Engineer: The target is the Formiminotransferase C-terminal subdomain domain-containing protein from Clostridia, possibly just one domain of it.

Target sequence: MLDFEMRYNLILSTDDVRVASYIAKGLVDIWGKEKIWARGIVREALEAQEARILTGIRDVEGVPPLKVLEYVRAVGMRFNVDVVAAEIVGDVSLRAVLSAAEQALMVEKIRPSQIRM

Starting nanobody, numbered sequentially: QVQLVESGGGLVQAGGSLRLSCAASRRTSSPRVMAWFRQAPGKEREFVAKIKPYILETTYGDSVKGRFTISRDKGKNTVYLQMDSLKPEDTAVYYCAAHLNPFAGNYPGDFDYWGQGTQVTVSS

Modelled complex:
């Protein structure tokens, strides 16, 4: 067991599955199906219809989760669609989480000894 | 656009209980934060409680901890404020507020959508 597939789902500000599917196809086109799978769906939650982009990231080093979020936000802007929230489903490696934080905060390295549990 | 409809206000004796309701409507995804604020005459709007309805995370103002409970109706975007052990100083107009993403704090300026308010009066 080398790497987890990171299940990372993005919740959009639209109920239009076509927007979600368009962006999902773009993710796979950019990084390749060997590294990421993605699919648009619509589901009901709390009496609202929500379009979502489901992803499975097989290579979090080559396809950083923050880059997936940035792509979805950038393409969504063309449709006046935002990412309102996201989910991580199942397990995620500590390295994947720290890599996202390092990138977002512009920190070259967060050392494990700095993490207080 | 989000519309918020409050109900459940009224007159109650000190030591009594009241339950406020706030129903949120939206064509697409429901608000990720809902909150109650209150305003007594001559005072600023005060944070009472908030909930993230999708993950059921709650936060309370210091003056109401242990007496008030915010909750969500299962499967619905309706939020309740259960107010127990009411005191005359709880007398205020109670406002429901909502924010579309999960990152609202405890200040009125953090919230984009507001209800009309419902009066709660606690008599001694």
């Amino acid at each position: 067991m080398l790497d987890f597939e990171m299940r990372y789902n993005l919740i959009l500000s639209t109920d239009d599955v076509r927007v979600a599917s368009y962006i999902a196809k773009g993710l796979v086109d950019i990084w390749g199906k060997e590294k990421i799978w993605a699919r648009g769906i619509v589901r009901e939650a709390l009496e609202a219809q929500e379009a979502r982009i489901l992803t499975g990231i097989r290579d979090v080093e080559g396809v950083p989760p923050l880059k997936v979020l940035e792509y979805v936000r950038a393409v969504g802007m063309r449709f006046n669609v935002d990412v309102v929230a996201a989910e991580i489903v199942g397990d995620v490696s500590l390295r994947a989480v720290l890599s996202a934080a390092e990138q977002a905060l512009m920190v070259e390295k967060i050392r494990p000894s700095q993490i207080r549990m | 656009q989000v519309q918020l409809v409050e109900s459940g206000g009224g007159l109650v004796q000190a030591g009594g209980s009241l339950r406020l309701s706030c129903a949120a409507s939206r064509r697409t995804s429901s608000p990720r934060v809902m909150a109650w604020f209150r305003q007594a005459p001559g005072k600023e709007r005060e944070f009472v409680a908030k909930i993230k309805p999708y993950i059921l995370e709650t936060t309370y103002g210091d003056s109401v901890k242990g007496r008030f409970t915010i909750s969500r109706d299962k499967g619905k975007n309706t939020v309740y404020l259960q107010m127990d052990s009411l005191k005359p100083e709880d007398t205020a107009v109670y406002y429901c507020a909502a924010h579309l993403n999960p990152f609202a704090g405890n200040y009125p300026g953090d919230f984009d959508y507001w209800g009309q308010g419902t009066q709660v009066t606690v008599s001694s």

Analyst: All structures and outcomes here are computed predictions, with no experimental measurements behind them.

Engineer: The first variant changes the binder's P to R at position 102. This CDR3 proline rests against target A85.

Analyst: It underperforms badly in silico, with no reliable binding mode. A long, charged side chain may fit poorly beside that small nonpolar residue.

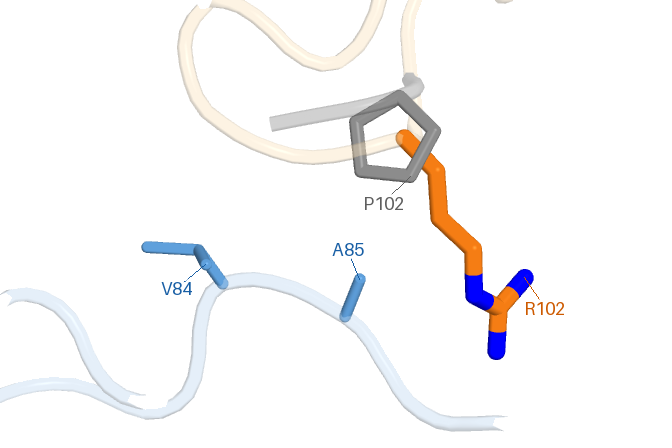
P to R at position 102 near target V84 and A85, with the old side chain gray, the new one orange and target residues blue. Each close-up shows one of several predicted models, with close polar atoms joined by dashes; only those that persist from model to model count as bonds in the text.

Engineer: What about P to V at position 102, at the same A85 contact?

Analyst: Predicted binding is about level, so the start remains the working design. Valine keeps the contact, and its backbone hydrogen-bonds to that of target V84. A compact nonpolar residue seems sufficient.

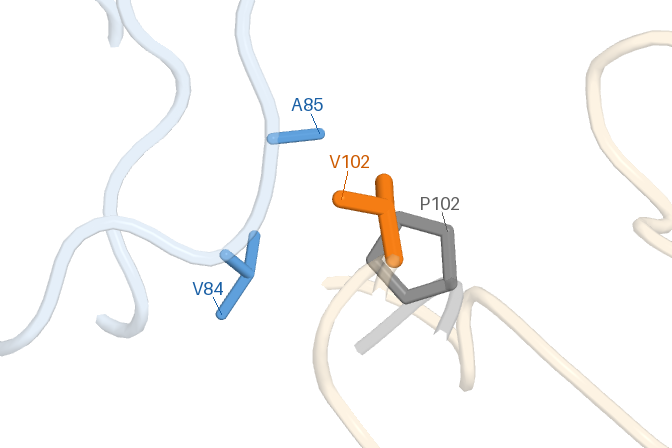
P to V at position 102, beside target V84 and A85.

Engineer: In CDR1, S29 lies against target E50. How does S to A at position 29 fare?

Analyst: It makes little difference in silico and is not kept. Alanine only grazes target L12, A48, Q49, E50 and V84. The serine hydroxyl appears dispensable.

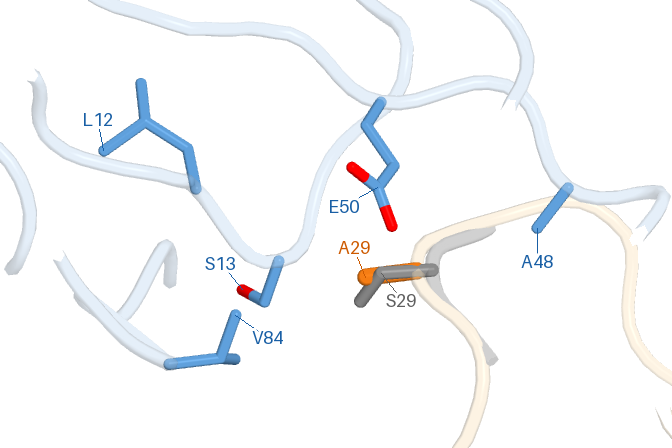
S to A at position 29, among target L12, A48, E50 and V84.

Engineer: Now take R to W at position 27, S to N at position 29 and R to N at position 32. Binder R27 skims target D15 and Q49, and S29 meets E50. Binder R32 forms a salt bridge with E50 and contacts A85, close to the target's similarly charged R52.

Analyst: This variant is expected to be a much weaker binder, and it finds no convincing placement. Losing the salt bridge could be responsible, but the mutations cannot be separated.

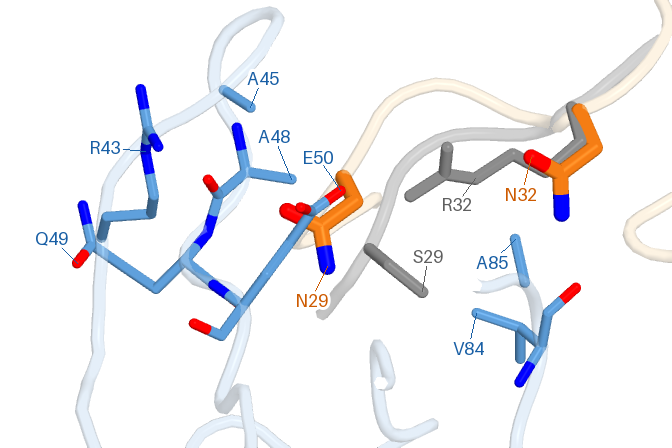
R to N at position 32 and S to N at position 29, overlaid on the earlier pose near target Q49, E50 and A85.

Engineer: And L to G at position 100? That CDR3 leucine hardly reaches target V84.

Analyst: It heavily underperforms in silico, leaving the pose uncertain. So faint a contact doesn't explain that. Perhaps leucine supports the loop's shape, which glycine would loosen.

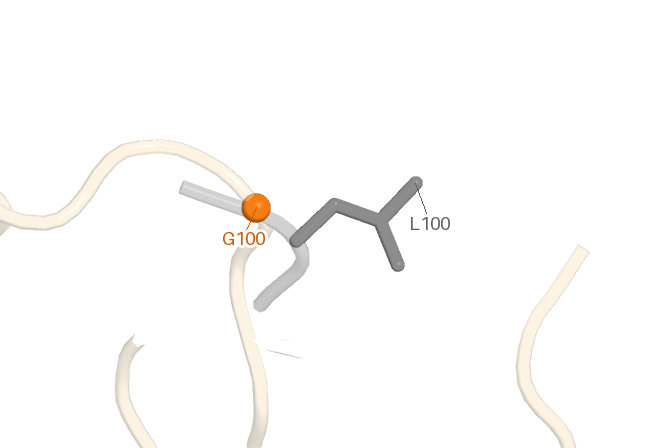
L to G at position 100, with no target residue close enough to show.

Engineer: Another variant combines Y to R at position 54, P to V at position 102 and Y to G at position 107. Binder Y54, in CDR2, sits against target A45, L46 and E50 and hydrogen-bonds to E50. Binder P102 meets A85, while Y107 has no consistent target contact.

Analyst: Far weaker binding is expected, with no dependable pose. The valine is tolerated alone, so suspicion falls on the two lost tyrosines.

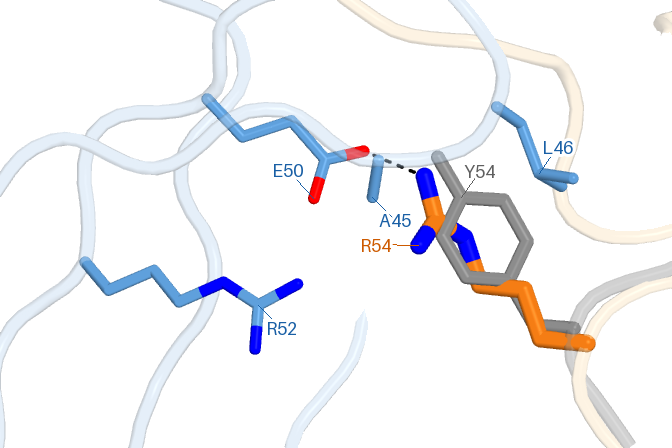
Y to R at position 54, near target A45, L46, E50 and R52.

Engineer: Suppose that tyrosine, on target A45, L46 and E50, changes alone: Y to W at position 54.

Analyst: The variant underperforms sharply in silico and has no clear docking position. Tryptophan is still aromatic, but its double ring may be too bulky.

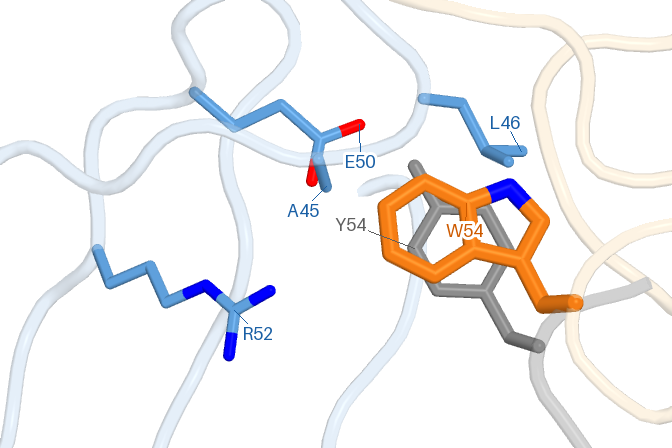
Y to W at position 54, near target A45, L46 and E50.

Engineer: How about Y to D at position 54, facing those same residues?

Analyst: That is expected to be a far weaker binder, again without a trustworthy pose. Aspartate removes the ring and would bring negative charge near target E50, and both probably hurt.

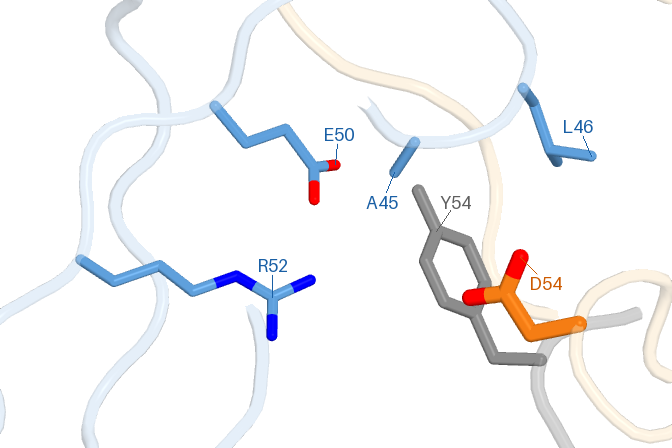
Y to D at position 54, near target A45, L46 and E50.

Engineer: What does R to L at position 32 do? The arginine pairs with target E50 and leans on A85.

Analyst: In silico it underperforms by a wide margin, and no well-defined complex emerges. Leucine offers nonpolar surface but no charge, which suggests the salt bridge matters.

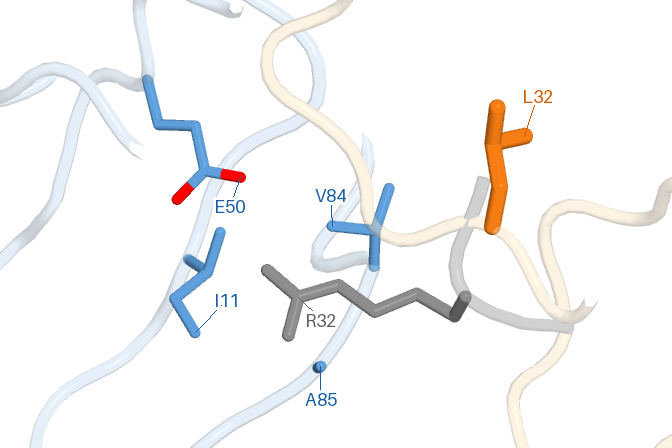
R to L at position 32, overlaid on the earlier pose near target I11, E50 and A85.

Engineer: Binder S30, in CDR1, hydrogen-bonds to the backbone of target L46. What follows from S to P at position 30?

Analyst: A much weaker binder is expected, with its placement unresolved. Proline has neither a hydroxyl nor a backbone NH, and it may also distort the loop.

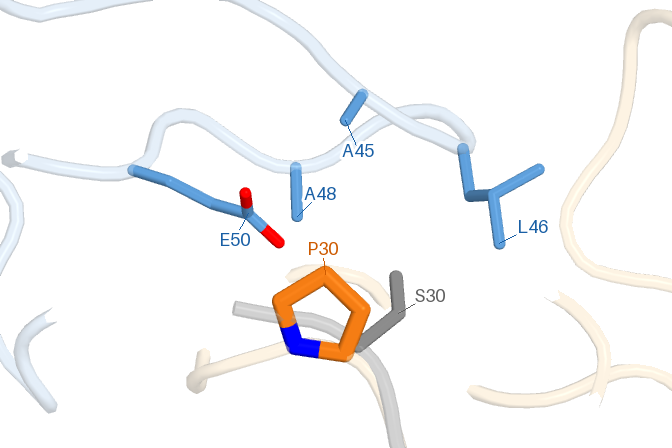
S to P at position 30, overlaid on the earlier pose near target A45, L46 and E50.

Engineer: Consider R to N at position 27, S to T at position 30 and Y to F at position 54. The old residues respectively skim target D15 and Q49, bond to the L46 backbone, and cover A45, L46 and E50.

Analyst: Together they underperform severely in silico, giving no credible pose. Two mutations are conservative, but even small changes may add up, and none can be singled out.

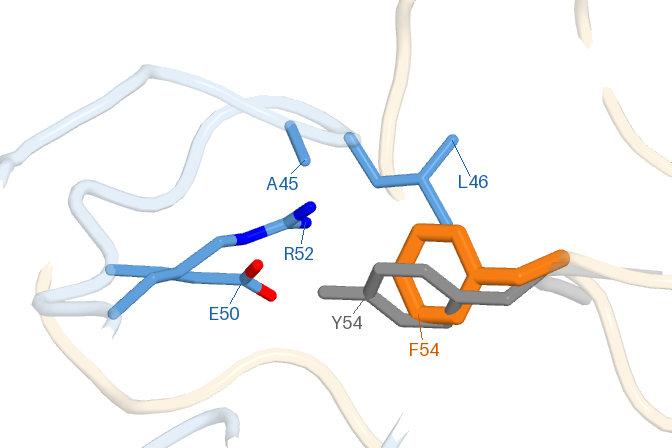
Y to F at position 54, overlaid on the earlier pose near target A45, L46 and E50.

Engineer: And R to Y at position 32, replacing the arginine at target E50 and A85?

Analyst: It is expected to be a much weaker binder, with no settled orientation. Tyrosine can hydrogen-bond, but apparently that cannot replace a positive charge.

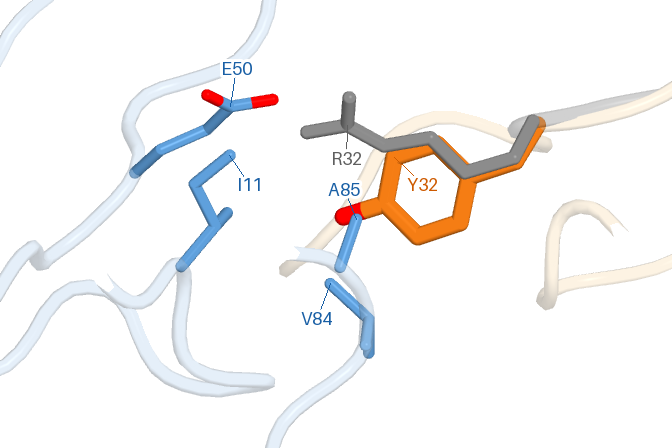
R to Y at position 32, overlaid on the earlier pose near target I11, E50 and A85.

Engineer: Next come T to V at position 28, S to A at position 29 and Y to F at position 54. Binder T28 lies on target T14 and D15, S29 on E50, and Y54 on A45, L46 and E50.

Analyst: This variant outperforms the start in silico and becomes the working design. The valine adds target S13 to its contacts, while the alanine touches only lightly. Phenylalanine stays on A45 and L46 but loses the hydrogen bond to E50. Binder S30 gains hydrogen bonds to the A45 backbone and, through its own backbone, to E50.

CDR1 may be seating more snugly, though no single mutation can take the credit. Evidently the tyrosine hydroxyl is not essential in this setting.

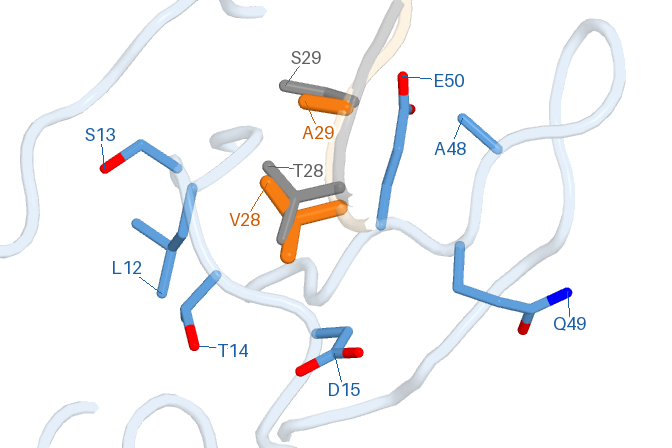
T to V at position 28 and S to A at position 29, near target S13, T14, D15 and E50.

Engineer: From there, what about F to V at position 54? The ring covers target A45 and L46.

Analyst: It underperforms the working design in silico. Valine scarcely reaches L46, although binder S30 now rests against that residue. The smaller side chain probably leaves the nonpolar patch poorly covered.

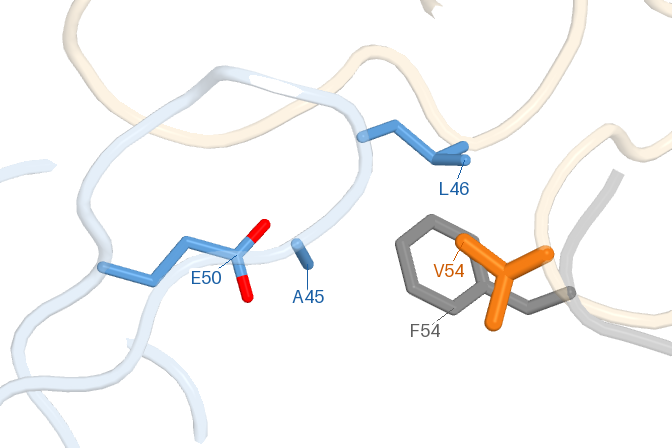
F to V at position 54, near target A45, L46 and E50.

Engineer: Binder S30 now hydrogen-bonds with target A45, L46 and E50. How does S to Y at position 30 compare?

Analyst: Expected binding is essentially unchanged, and serine stays. Tyrosine trades those bonds for packing against L46. Binder N77 gains contact and a backbone hydrogen bond with target E47, while binder K76 loses its contact there. The gains and losses may cancel.

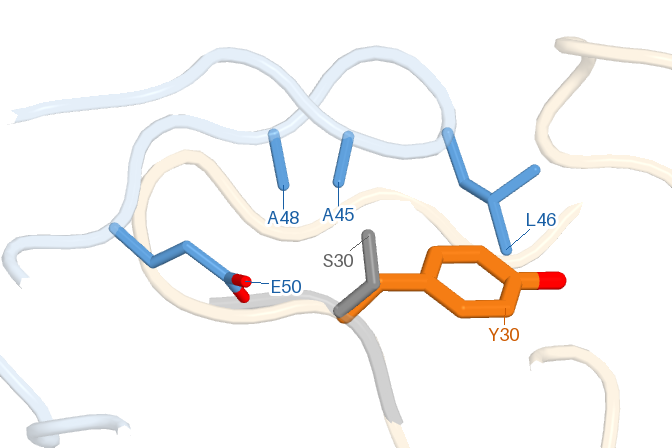
S to Y at position 30, near target A45, L46, A48 and E50.

Engineer: What about R to G at position 32? Here the arginine touches target I11 and A85 and pairs with E50.

Analyst: The variant underperforms drastically in silico, with no reliable pose. Glycine gives up both charge and packing. As with leucine and tyrosine, any relief from repulsion by target R52 seems too small to compensate.

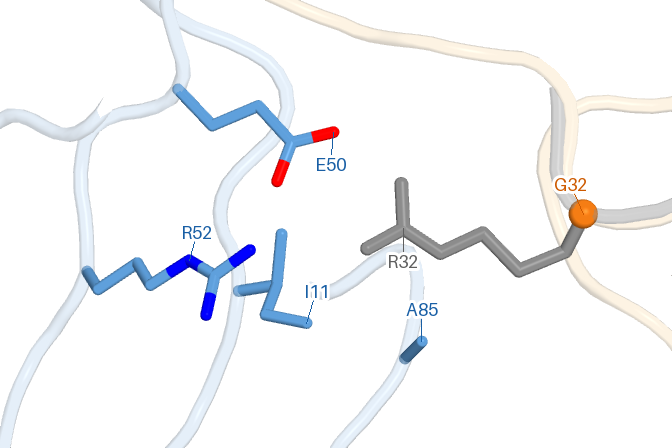
R to G at position 32, overlaid on the earlier pose near target I11, E50, R52 and A85.

Engineer: In CDR1, R26 only brushes target S13, E47 and A48. What happens with R to V at position 26?

Analyst: It is expected to be a stronger binder, and the mutation joins the working design. Valine settles against A48, and the framework's N77 gains hydrogen bonds with target L46 and E47. A short nonpolar side chain likely suits the alanine and lets neighboring residues approach.

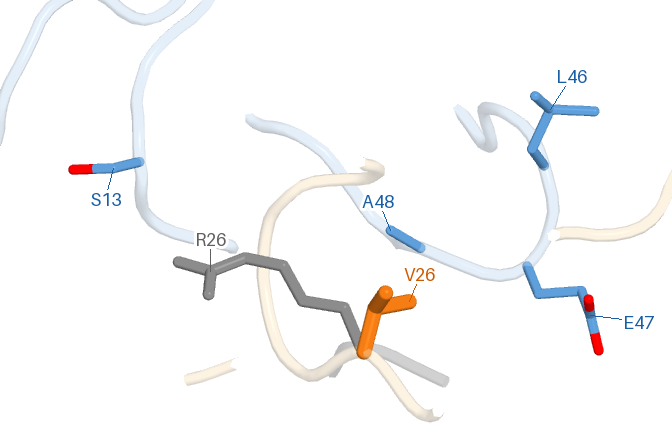
R to V at position 26, near target S13, E47 and A48.

Engineer: And P to L at position 53? This CDR2 proline makes only glancing contact with target L46.

Analyst: That outperforms the working design in silico and is kept. Leucine nestles against L46, while binder S30 and N77 lose their hydrogen bonds to its backbone. The added hydrophobic contact plausibly outweighs them.

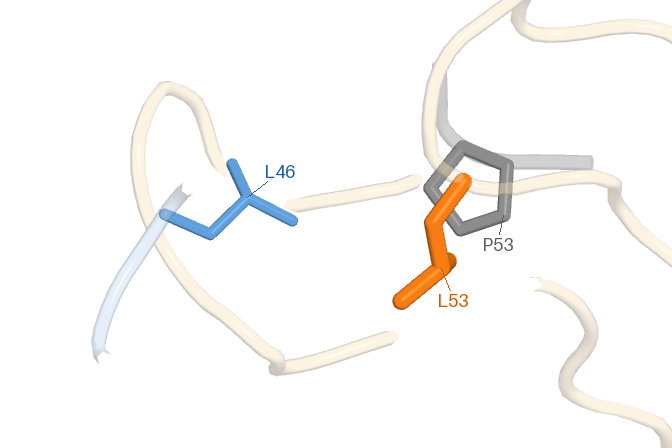
P to L at position 53, beside target L46.

Engineer: Which design is best overall, and what does this target want?

Analyst: The best carries V26, V28, A29, L53 and F54. It is expected to be a far stronger binder than the start, with a confidently modelled interface.

Its sequence is: QVQLVESGGGLVQAGGSLRLSCAASVRVASPRVMAWFRQAPGKEREFVAKIKLFILETTYGDSVKGRFTISRDKGKNTVYLQMDSLKPEDTAVYYCAAHLNPFAGNYPGDFDYWGQGTQVTVSS

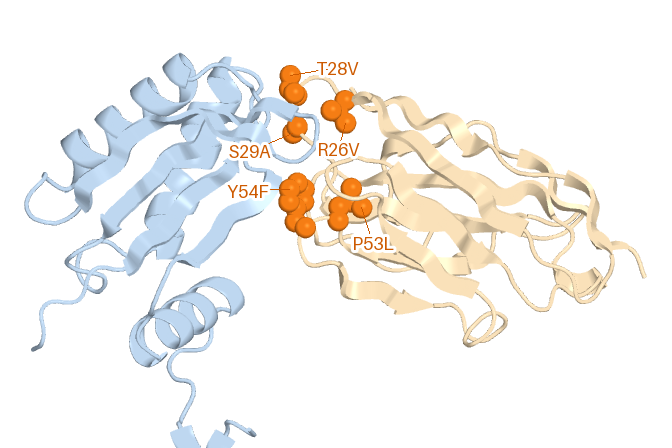
The final complex, with the target pale blue, the binder pale orange and the side chains that differ from the start as orange spheres.

Analyst: The predictions favor nonpolar coverage of the target's A45 and L46 loop, with leucine at binder position 53 and a single aromatic ring at 54. Framework residues R72, K76 and N77 add contacts at target L46 and E47.

In CDR1, they favor valine at 26 against target A48, and arginine at 32 to pair with target E50. Valine at 28, on target S13 and T14, and alanine at 29 are favored only as part of a combination. Position 30 accepts hydrogen-bonding serine or a packing tyrosine. In CDR3, where N101 meets target V84, they support keeping leucine at 100 and a compact residue at 102.

They argue against removing the charge at binder position 32, and against tryptophan, aspartate or valine at 54, proline at 30, glycine at 100 and arginine at 102.